# Mutating a nanobody against ferrous iron transport protein A

Target, ferrous iron transport protein A from Planctomycetota: MHRRPPPALIDHVHGDKLIALDRVPPGQSVQIARLVGCPEHVRRLEEMGLRPGVVVHVVRHGRPCIVRSGSSRLCFRCSDLLGVLVHNCPVANE

Starting nanobody: QVQLQESGGGLVQAGGSLRLSCTASGRTSSIISMGWFRQAPGKEREFVATVLFIGGITDYADSVKGRFTISRDNAKNTVYLQMNSLKPEDTAVYYCAADRFGFSRLSDDYDYWGQGTQVTVSS

In silico complex, binder last:
């Protein structure tokens, strides 16, 4: 199969799949579905604004991983984002 | 490259128990969830159970909920499927699968597969 890549997050994944935010390609905006991990870590992520329903834009992965929520830029270690699960459906148009 | 090896299948009487194991080897650091699927003769492959490594979050098919338990050994790249109260309807080839991106009930979402292990439940 030699067609152009579709706009979907991952070519072969179904839309109901939950994806770790660490694995979302840079340049995508996605909606947070749930947070998983130890309670203290989950609480810290929520305090920074990463909550179910929130849309975030992945700016880059690396050290640090940078995401944008509204006008705010948030910096994380990428391992922190493995516990942030998002819907496998890019948020349409900005 | 990731290789998955299942073990623990066999013949068991109805009401009995079996424990399946699946060990991942190779470049396993990218895997974040593993699961089990099964396929009976003449039927489509169906989801059984999955576990997300972060947080230990699990999901089960309704047909096995309460009877089967998926777990992970944190010290090993191994997941287990404990199967209790087995029924003839559980007879199938059981496949281990691994996913690099997330958490899913859909077989198409899994990147790596084992060769399968036969489970036969006699009445």

Every structure and outcome here is computed, and no affinity is measured. Residues are numbered sequentially along each chain, without an antibody numbering scheme.

The site centers on the target's L18–A20 strand, the loop before it carrying K17, and a helix carrying R23. Nearby, target V36, L82 and L85 form a hydrophobic patch. In the starting nanobody, CDR3 residues F101 and F103 make backbone-to-backbone hydrogen bonds with target A20 and L18, and D99 forms a salt bridge with target K17. CDR2 covers the patch with L52, I54 and I57, while S30 in CDR1 and R100 in CDR3 hydrogen-bond to target R23 through their backbones.

All mutations are in the nanobody. Each mutant is built from, and compared with, the parent, meaning the best design so far.

## I54→T + I57→V + F101→T

Mutant I54→T + I57→V + F101→T has its predicted target binding preserved. In CDR2, the smaller T54 keeps target L82 but loses V36 and G83, while V57 still reaches V36. In CDR3, T101 gives up the ring's contact with target I10 and gains a hydrogen bond to K17. Lost packing and a new polar contact may cancel. The parent stays.

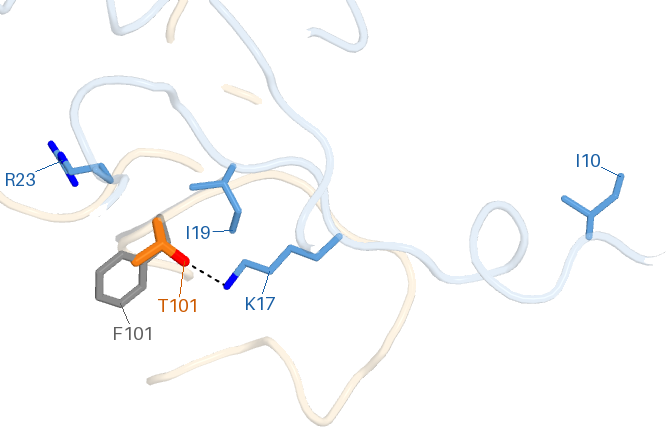
F101→T beside target I10, K17, I19 and R23, with the old side chain gray, the new one orange and target residues blue. Throughout, dashed lines are the polar contacts of just the one model drawn; the discussion ignores those that don't recur across predictions.

## S30→N + R100→T

For S30→N + R100→T, predicted binding to the target is lower. Both parent residues hold target R23 through the backbone, which other side chains could in principle allow. The mutant cannot be placed reliably on the target, so its contacts offer no explanation. The pair is dropped.

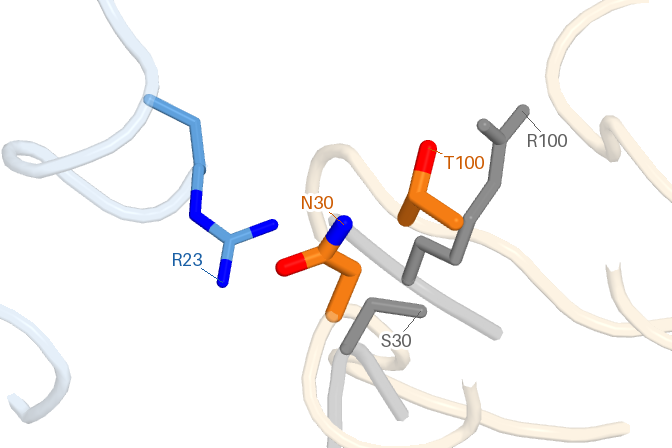
S30→N and R100→T around target R23.

## I32→L + F103→I + L106→R

On a quick computational pass, I32→L + F103→I + L106→R seems to help binding. In CDR1, I32 only grazes the target, whereas L32, branching farther from the backbone, settles against R23 and L82. I103 keeps the backbone bond to target L18 and adds packing against it. Position 106 moves from target H14 to D16, whose charge suits arginine, although no salt bridge appears. Better aliphatic fit is a plausible reason, but no single mutation can take the credit. All three enter the parent.

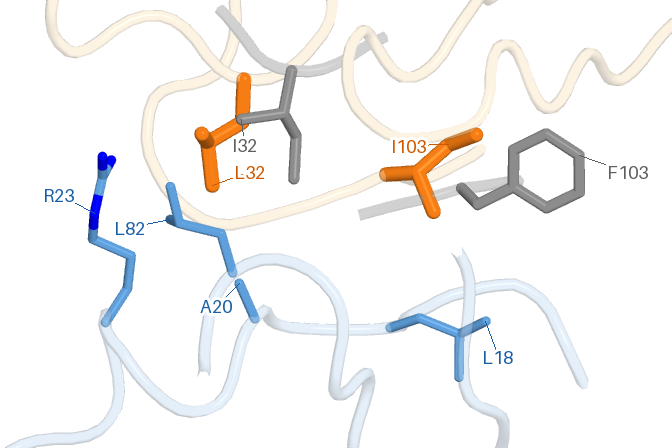
I32→L and F103→I with target L18, A20, R23 and L82.

## I57→K + S104→P

The I57→K + S104→P variant is predicted to lose much of its affinity, and it has no dependable bound model. Parent I57 lies against target R34 and V36, where lysine would bring a positive charge near arginine. Proline at 104 would constrain the backbone right after the residue that pairs with target L18. Either could be responsible, and neither is kept.

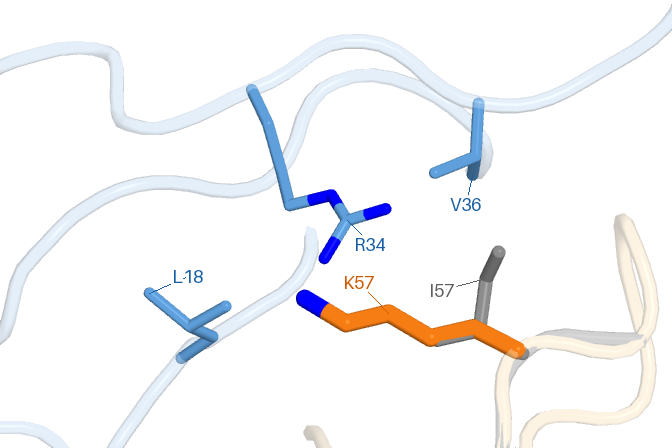
I57→K laid onto the parent's pose, near target L18, R34 and V36.

## R100→I + F101→D

The modelled interface after R100→I + F101→D is plausibly as stable as before. I100 removes a positive charge near target R3 and keeps the backbone bond to R23. D101 loses the ring's packing on target R4 and R23 but still pairs with A20. Relief of repulsion may offset the lost packing, and both backbone bonds survive very different side chains. The parent is unchanged.

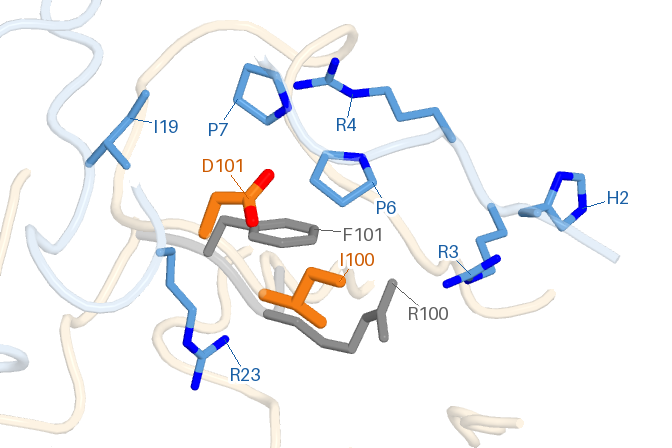
R100→I and F101→D with target R3, R4, I19 and R23.

## S30→D + G55→R + D109→M

In the prediction, S30→D + G55→R + D109→M seems to bind far less strongly than the parent, with no trustworthy placement. Methionine cannot keep the salt bridge between parent D109 in CDR3 and target K17. Arginine adds bulk where G55 in CDR2 skims target G37, and D30 adds a charge near target R23. The causes cannot be separated, and all three are discarded.

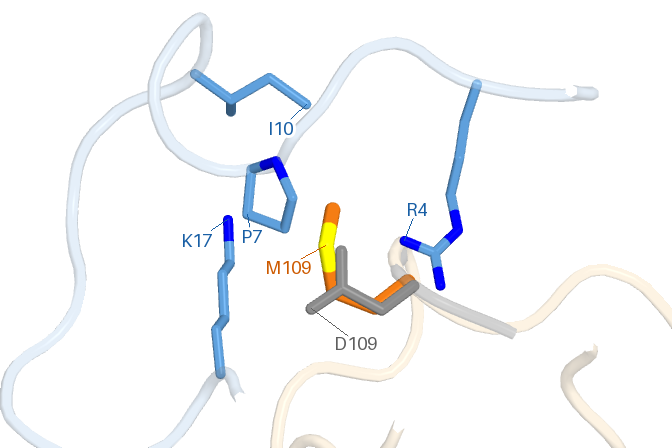
D109→M overlaid on the parent's pose, with target R4, P7, I10 and K17.

## R100→E + D109→W

Mutant R100→E + D109→W has its predicted target binding diminished. E100 removes the like charge near target R3 and retains the backbone bond to R23. W109 lies against target P7, K17 and I19, but the salt bridge to K17 and the backbone bond to R4 are gone. The added hydrophobic surface may not repay those polar contacts. The parent stays.

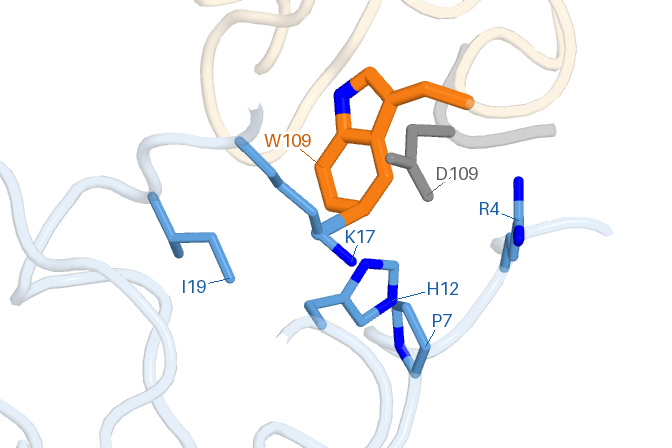
D109→W among target R4, P7, K17 and I19.

## G55→R + D111→Y

For G55→R + D111→Y, computed binding is much lower, and the bound arrangement is uncertain. Parent D111 in CDR3 only brushes target R4, so tyrosine has little direct contact to disrupt. G55→R has now appeared in two heavy losses. CDR2 may need glycine's small size or backbone freedom beside target G37, though the mutation is not tested alone. Neither change is kept.

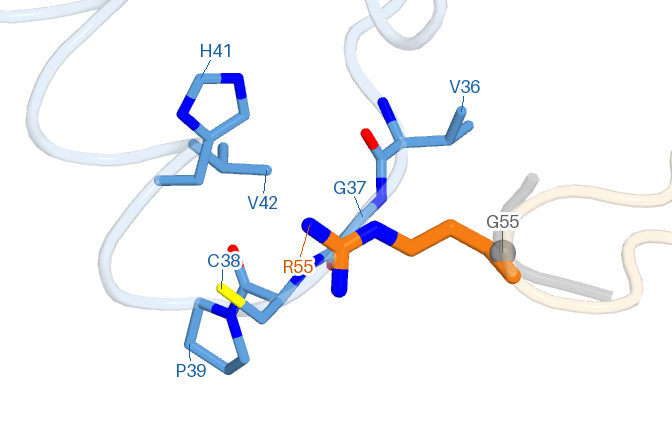
G55→R placed on the parent's pose, beside target V36, G37, C38 and P39.

## S30→N + F101→T

A quick look at S30→N + F101→T suggests that it helps predicted binding. N30 keeps the backbone bond to target R23. T101 loses the ring's contact with target R4 but holds on to A20 and R23, and it adds a hydrogen bond to K17. That bond is a plausible source of the gain. Both mutations appeared earlier without a benefit, so the accompanying residues seem to matter. This mutant becomes the parent.

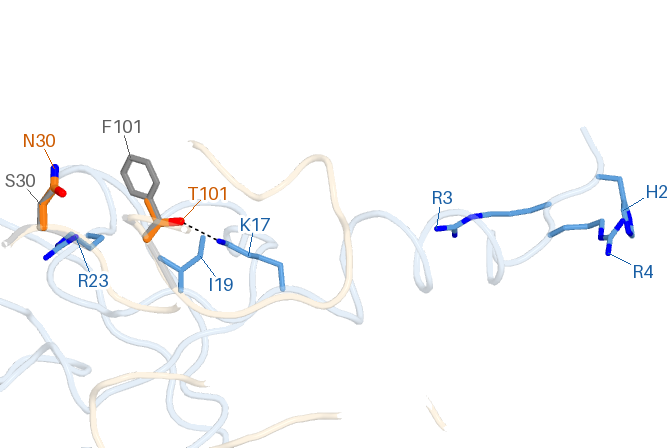
S30→N and F101→T with target R4, K17, I19 and R23.

## I54→T + R100→T

The I54→T + R100→T variant is expected to gain affinity for the target. T54 touches target V36 and L82 as isoleucine did, and T100 keeps the backbone bond to R23, so the contacts do not explain the gain. Removing a positive charge near a basic target surface might help. N30 and T100, unfavorable together in the starting design, now coexist. Both mutations are carried forward.

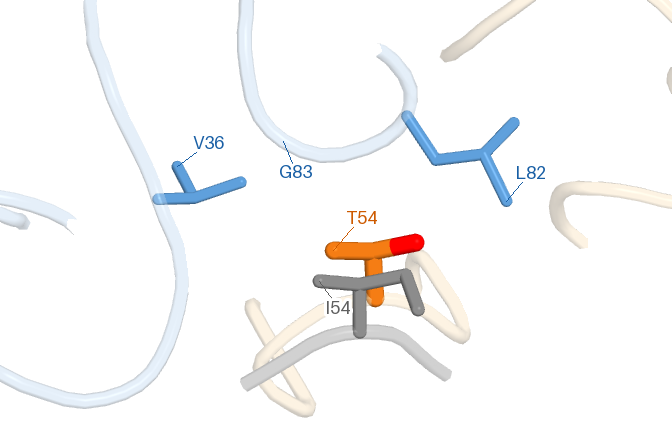
I54→T against target V36, L82 and G83.

## T101→F + I103→F + R105→K

The predicted interface after T101→F + I103→F + R105→K is plausibly far less stable, and the nanobody shifts on the target. The backbone bonds to target A20 and L18 persist, but F101 trades the hydrogen bond to K17 for contact with P7. K105 in CDR3 leaves target G15 and only grazes D16. Nanobody D99 loses its salt bridge to K17, while D109 gains one. The returning rings may displace the loop. The parent stays.

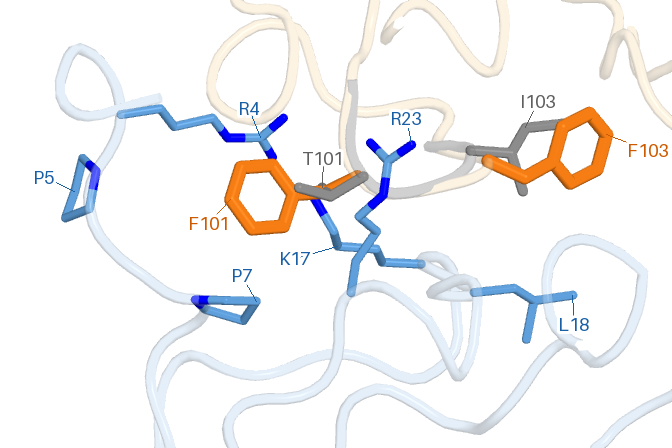
T101→F and I103→F with target P7, K17, L18 and R23, the old binder laid onto the new pose.

## T58→P + S104→Q

It seems from the modelling that T58→P + S104→Q binds much less strongly than the parent, and no reliable pose emerges. T58 has no lasting target contact, but proline could distort the end of CDR2. S104 rests on target K17, where glutamine may be too long. Both replacements tried at 104 accompany large losses, each alongside another mutation. This pair is dropped.

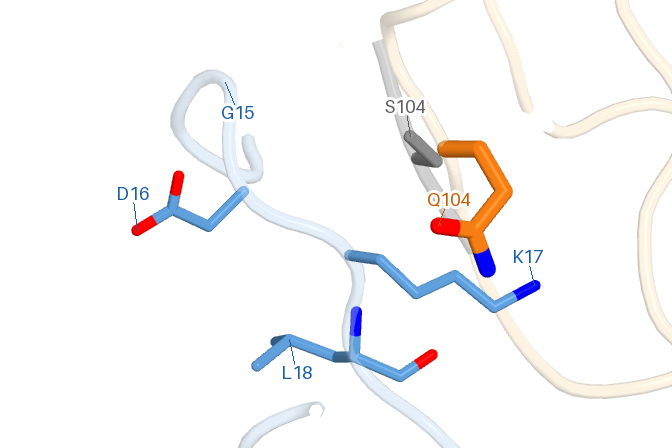
S104→Q superposed on the parent's pose, beside target G15, D16, K17 and L18.

## L32→K + I57→L + D109→T

Mutant L32→K + I57→L + D109→T shows diminished binding in the prediction. K32 gains a salt bridge to target D22, but it leaves L82 and sits near the positive R23. L57 moves from target V36 to R34, and nanobody T54 also loses V36. T109 stays on target K17 and adds a backbone bond. The new polar contacts seem not to make up for uncovering the hydrophobic patch. The parent stays.

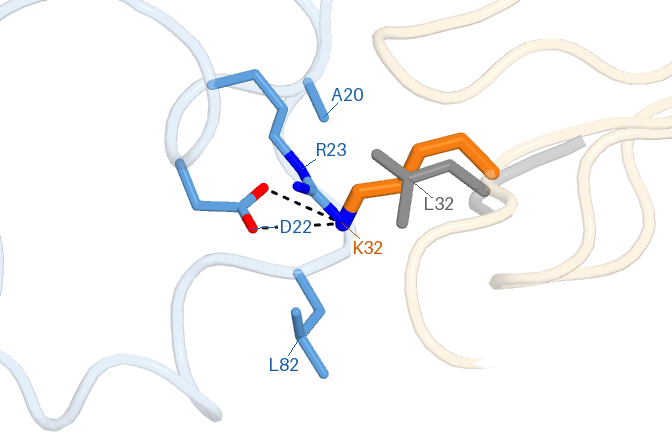
L32→K with target A20, D22, R23 and L82.

## L32→W + L52→F + I103→F

For L32→W + L52→F + I103→F, expected binding is far lower, with no convincing complex. The parent's aliphatic residues meet target R23 and L82 at position 32, L85 at 52, and the L18 backbone at 103. Three aromatic rings may simply crowd these spots. None is kept.

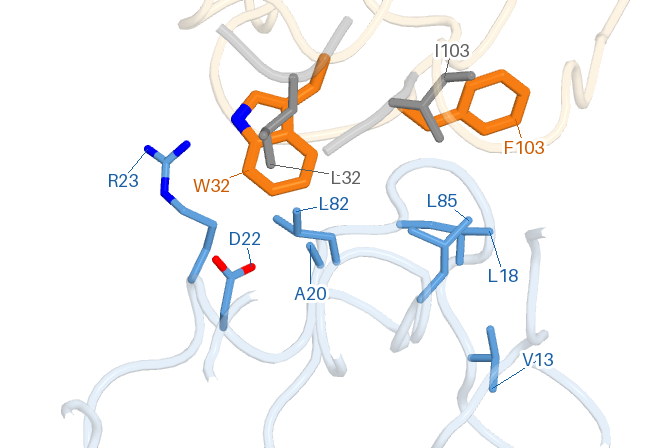
L32→W and I103→F near target L18, R23, L82 and L85.

## S29→T + T58→G

On a quick pass, S29→T + T58→G seems to hurt predicted binding. Position 29 in CDR1 loses a faint touch on target R23, and 58 has no persistent contact before or after. Elsewhere, nanobody I57 gains target L9 and R105 gains I10. These contacts do not account for the loss, although glycine might loosen CDR2. The parent is retained.

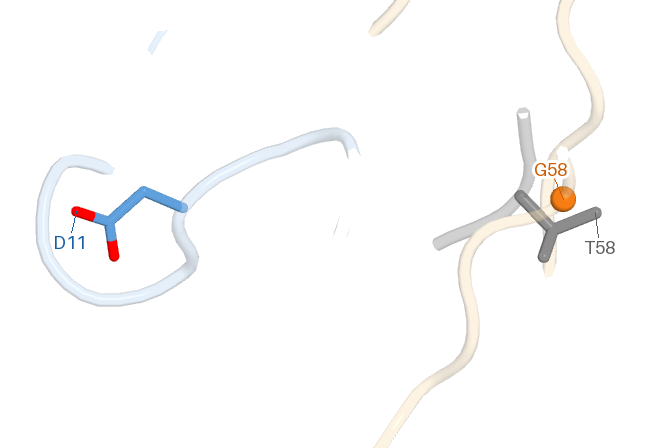
T58→G with target D11.

## L52→E + D109→V

The L52→E + D109→V variant is predicted to suffer a large loss of affinity, and its placement is unreliable. Glutamate would put a charge against target L85, a costly setting for a group that needs water or a polar partner. Valine removes the acid next to target K17. Both are plausible liabilities, and both are discarded.

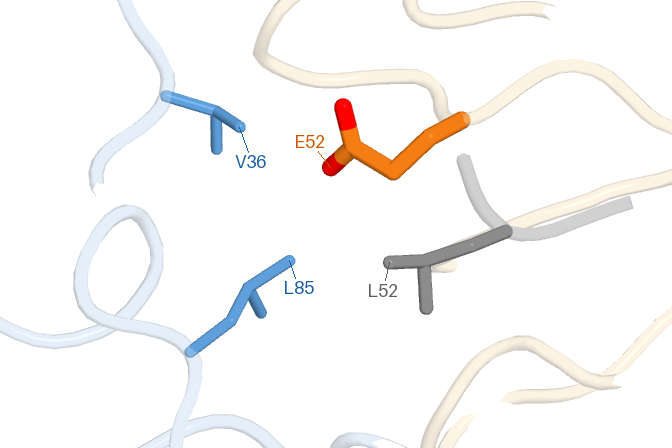
L52→E near target V36 and L85.

## N30→S + L32→F + T54→I

The computed interface after N30→S + L32→F + T54→I is plausibly much less stable. S30 loses the backbone bond to target R23 and keeps only a glancing contact. F32 adds target A20 to R23 and L82, while I54 retains V36 and L82. Serine made that bond in earlier designs, so the ring at 32 may be pushing CDR1 out of position. The parent stays.

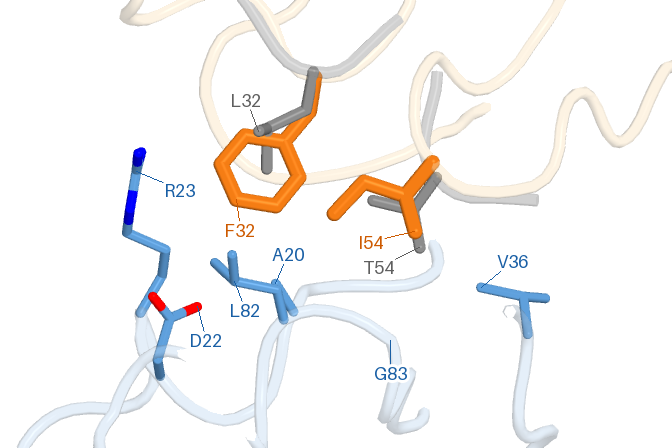
L32→F and T54→I with target A20, R23, V36 and L82, the old binder laid onto the new pose.

## T54→I + T101→L

It seems that T54→I + T101→L, as modelled, binds less strongly than the parent. I54 touches the same target residues as threonine. L101 keeps its contacts with target A20 and R23, but without a hydroxyl it can only lean on K17. The lost hydrogen bond is the visible difference, though position 54 may contribute. Neither mutation is kept.

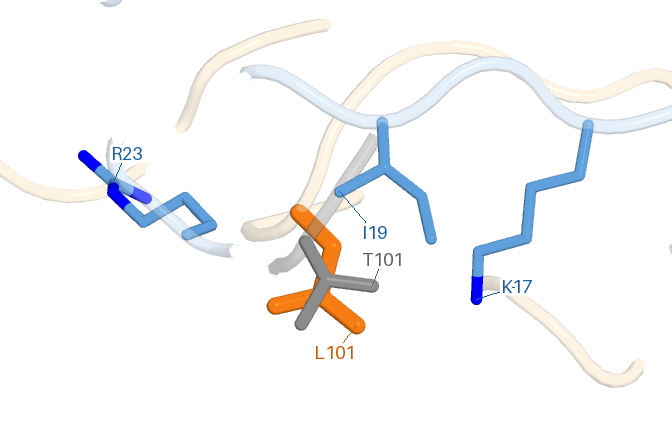
T101→L beside target K17, I19 and R23.

## The final design

The best design carries S30→N + I32→L + I54→T + R100→T + F101→T + F103→I + L106→R. It is predicted to bind far better than the start, with moderate confidence in the modelled interface.

Final nanobody: QVQLQESGGGLVQAGGSLRLSCTASGRTSNILSMGWFRQAPGKEREFVATVLFTGGITDYADSVKGRFTISRDNAKNTVYLQMNSLKPEDTAVYYCAADTTGISRRSDDYDYWGQGTQVTVSS

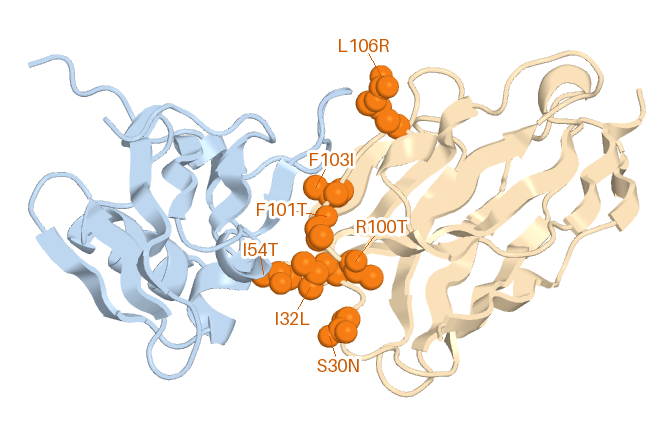
The whole final complex, with the target pale blue, the binder pale orange and side chains that differ from the start as orange spheres.

## What this target wants

The predictions favor a CDR3 whose backbone pairs with target A20 and L18 through positions 101 and 103, with threonine at 101 and isoleucine at 103. Target K17 is best surrounded by the T101 hydroxyl, a D99 salt bridge, a small S104 and D109. Target R23 takes backbone bonds from positions 30 and 100, where asparagine and threonine serve in the final combination. The hydrophobic patch suits modest, uncharged side chains: L32 on target L82, L52 on L85, T54 on V36 and L82, and I57 on V36.

The predictions disfavor aromatic rings at 32, 52 and 103, charges at 32, 52 and 57, and replacement of G55, T58, S104 or D109. Every mutant combines several changes, so these preferences are inferences, and a mutation that disappoints in one parent can be part of a gain in another.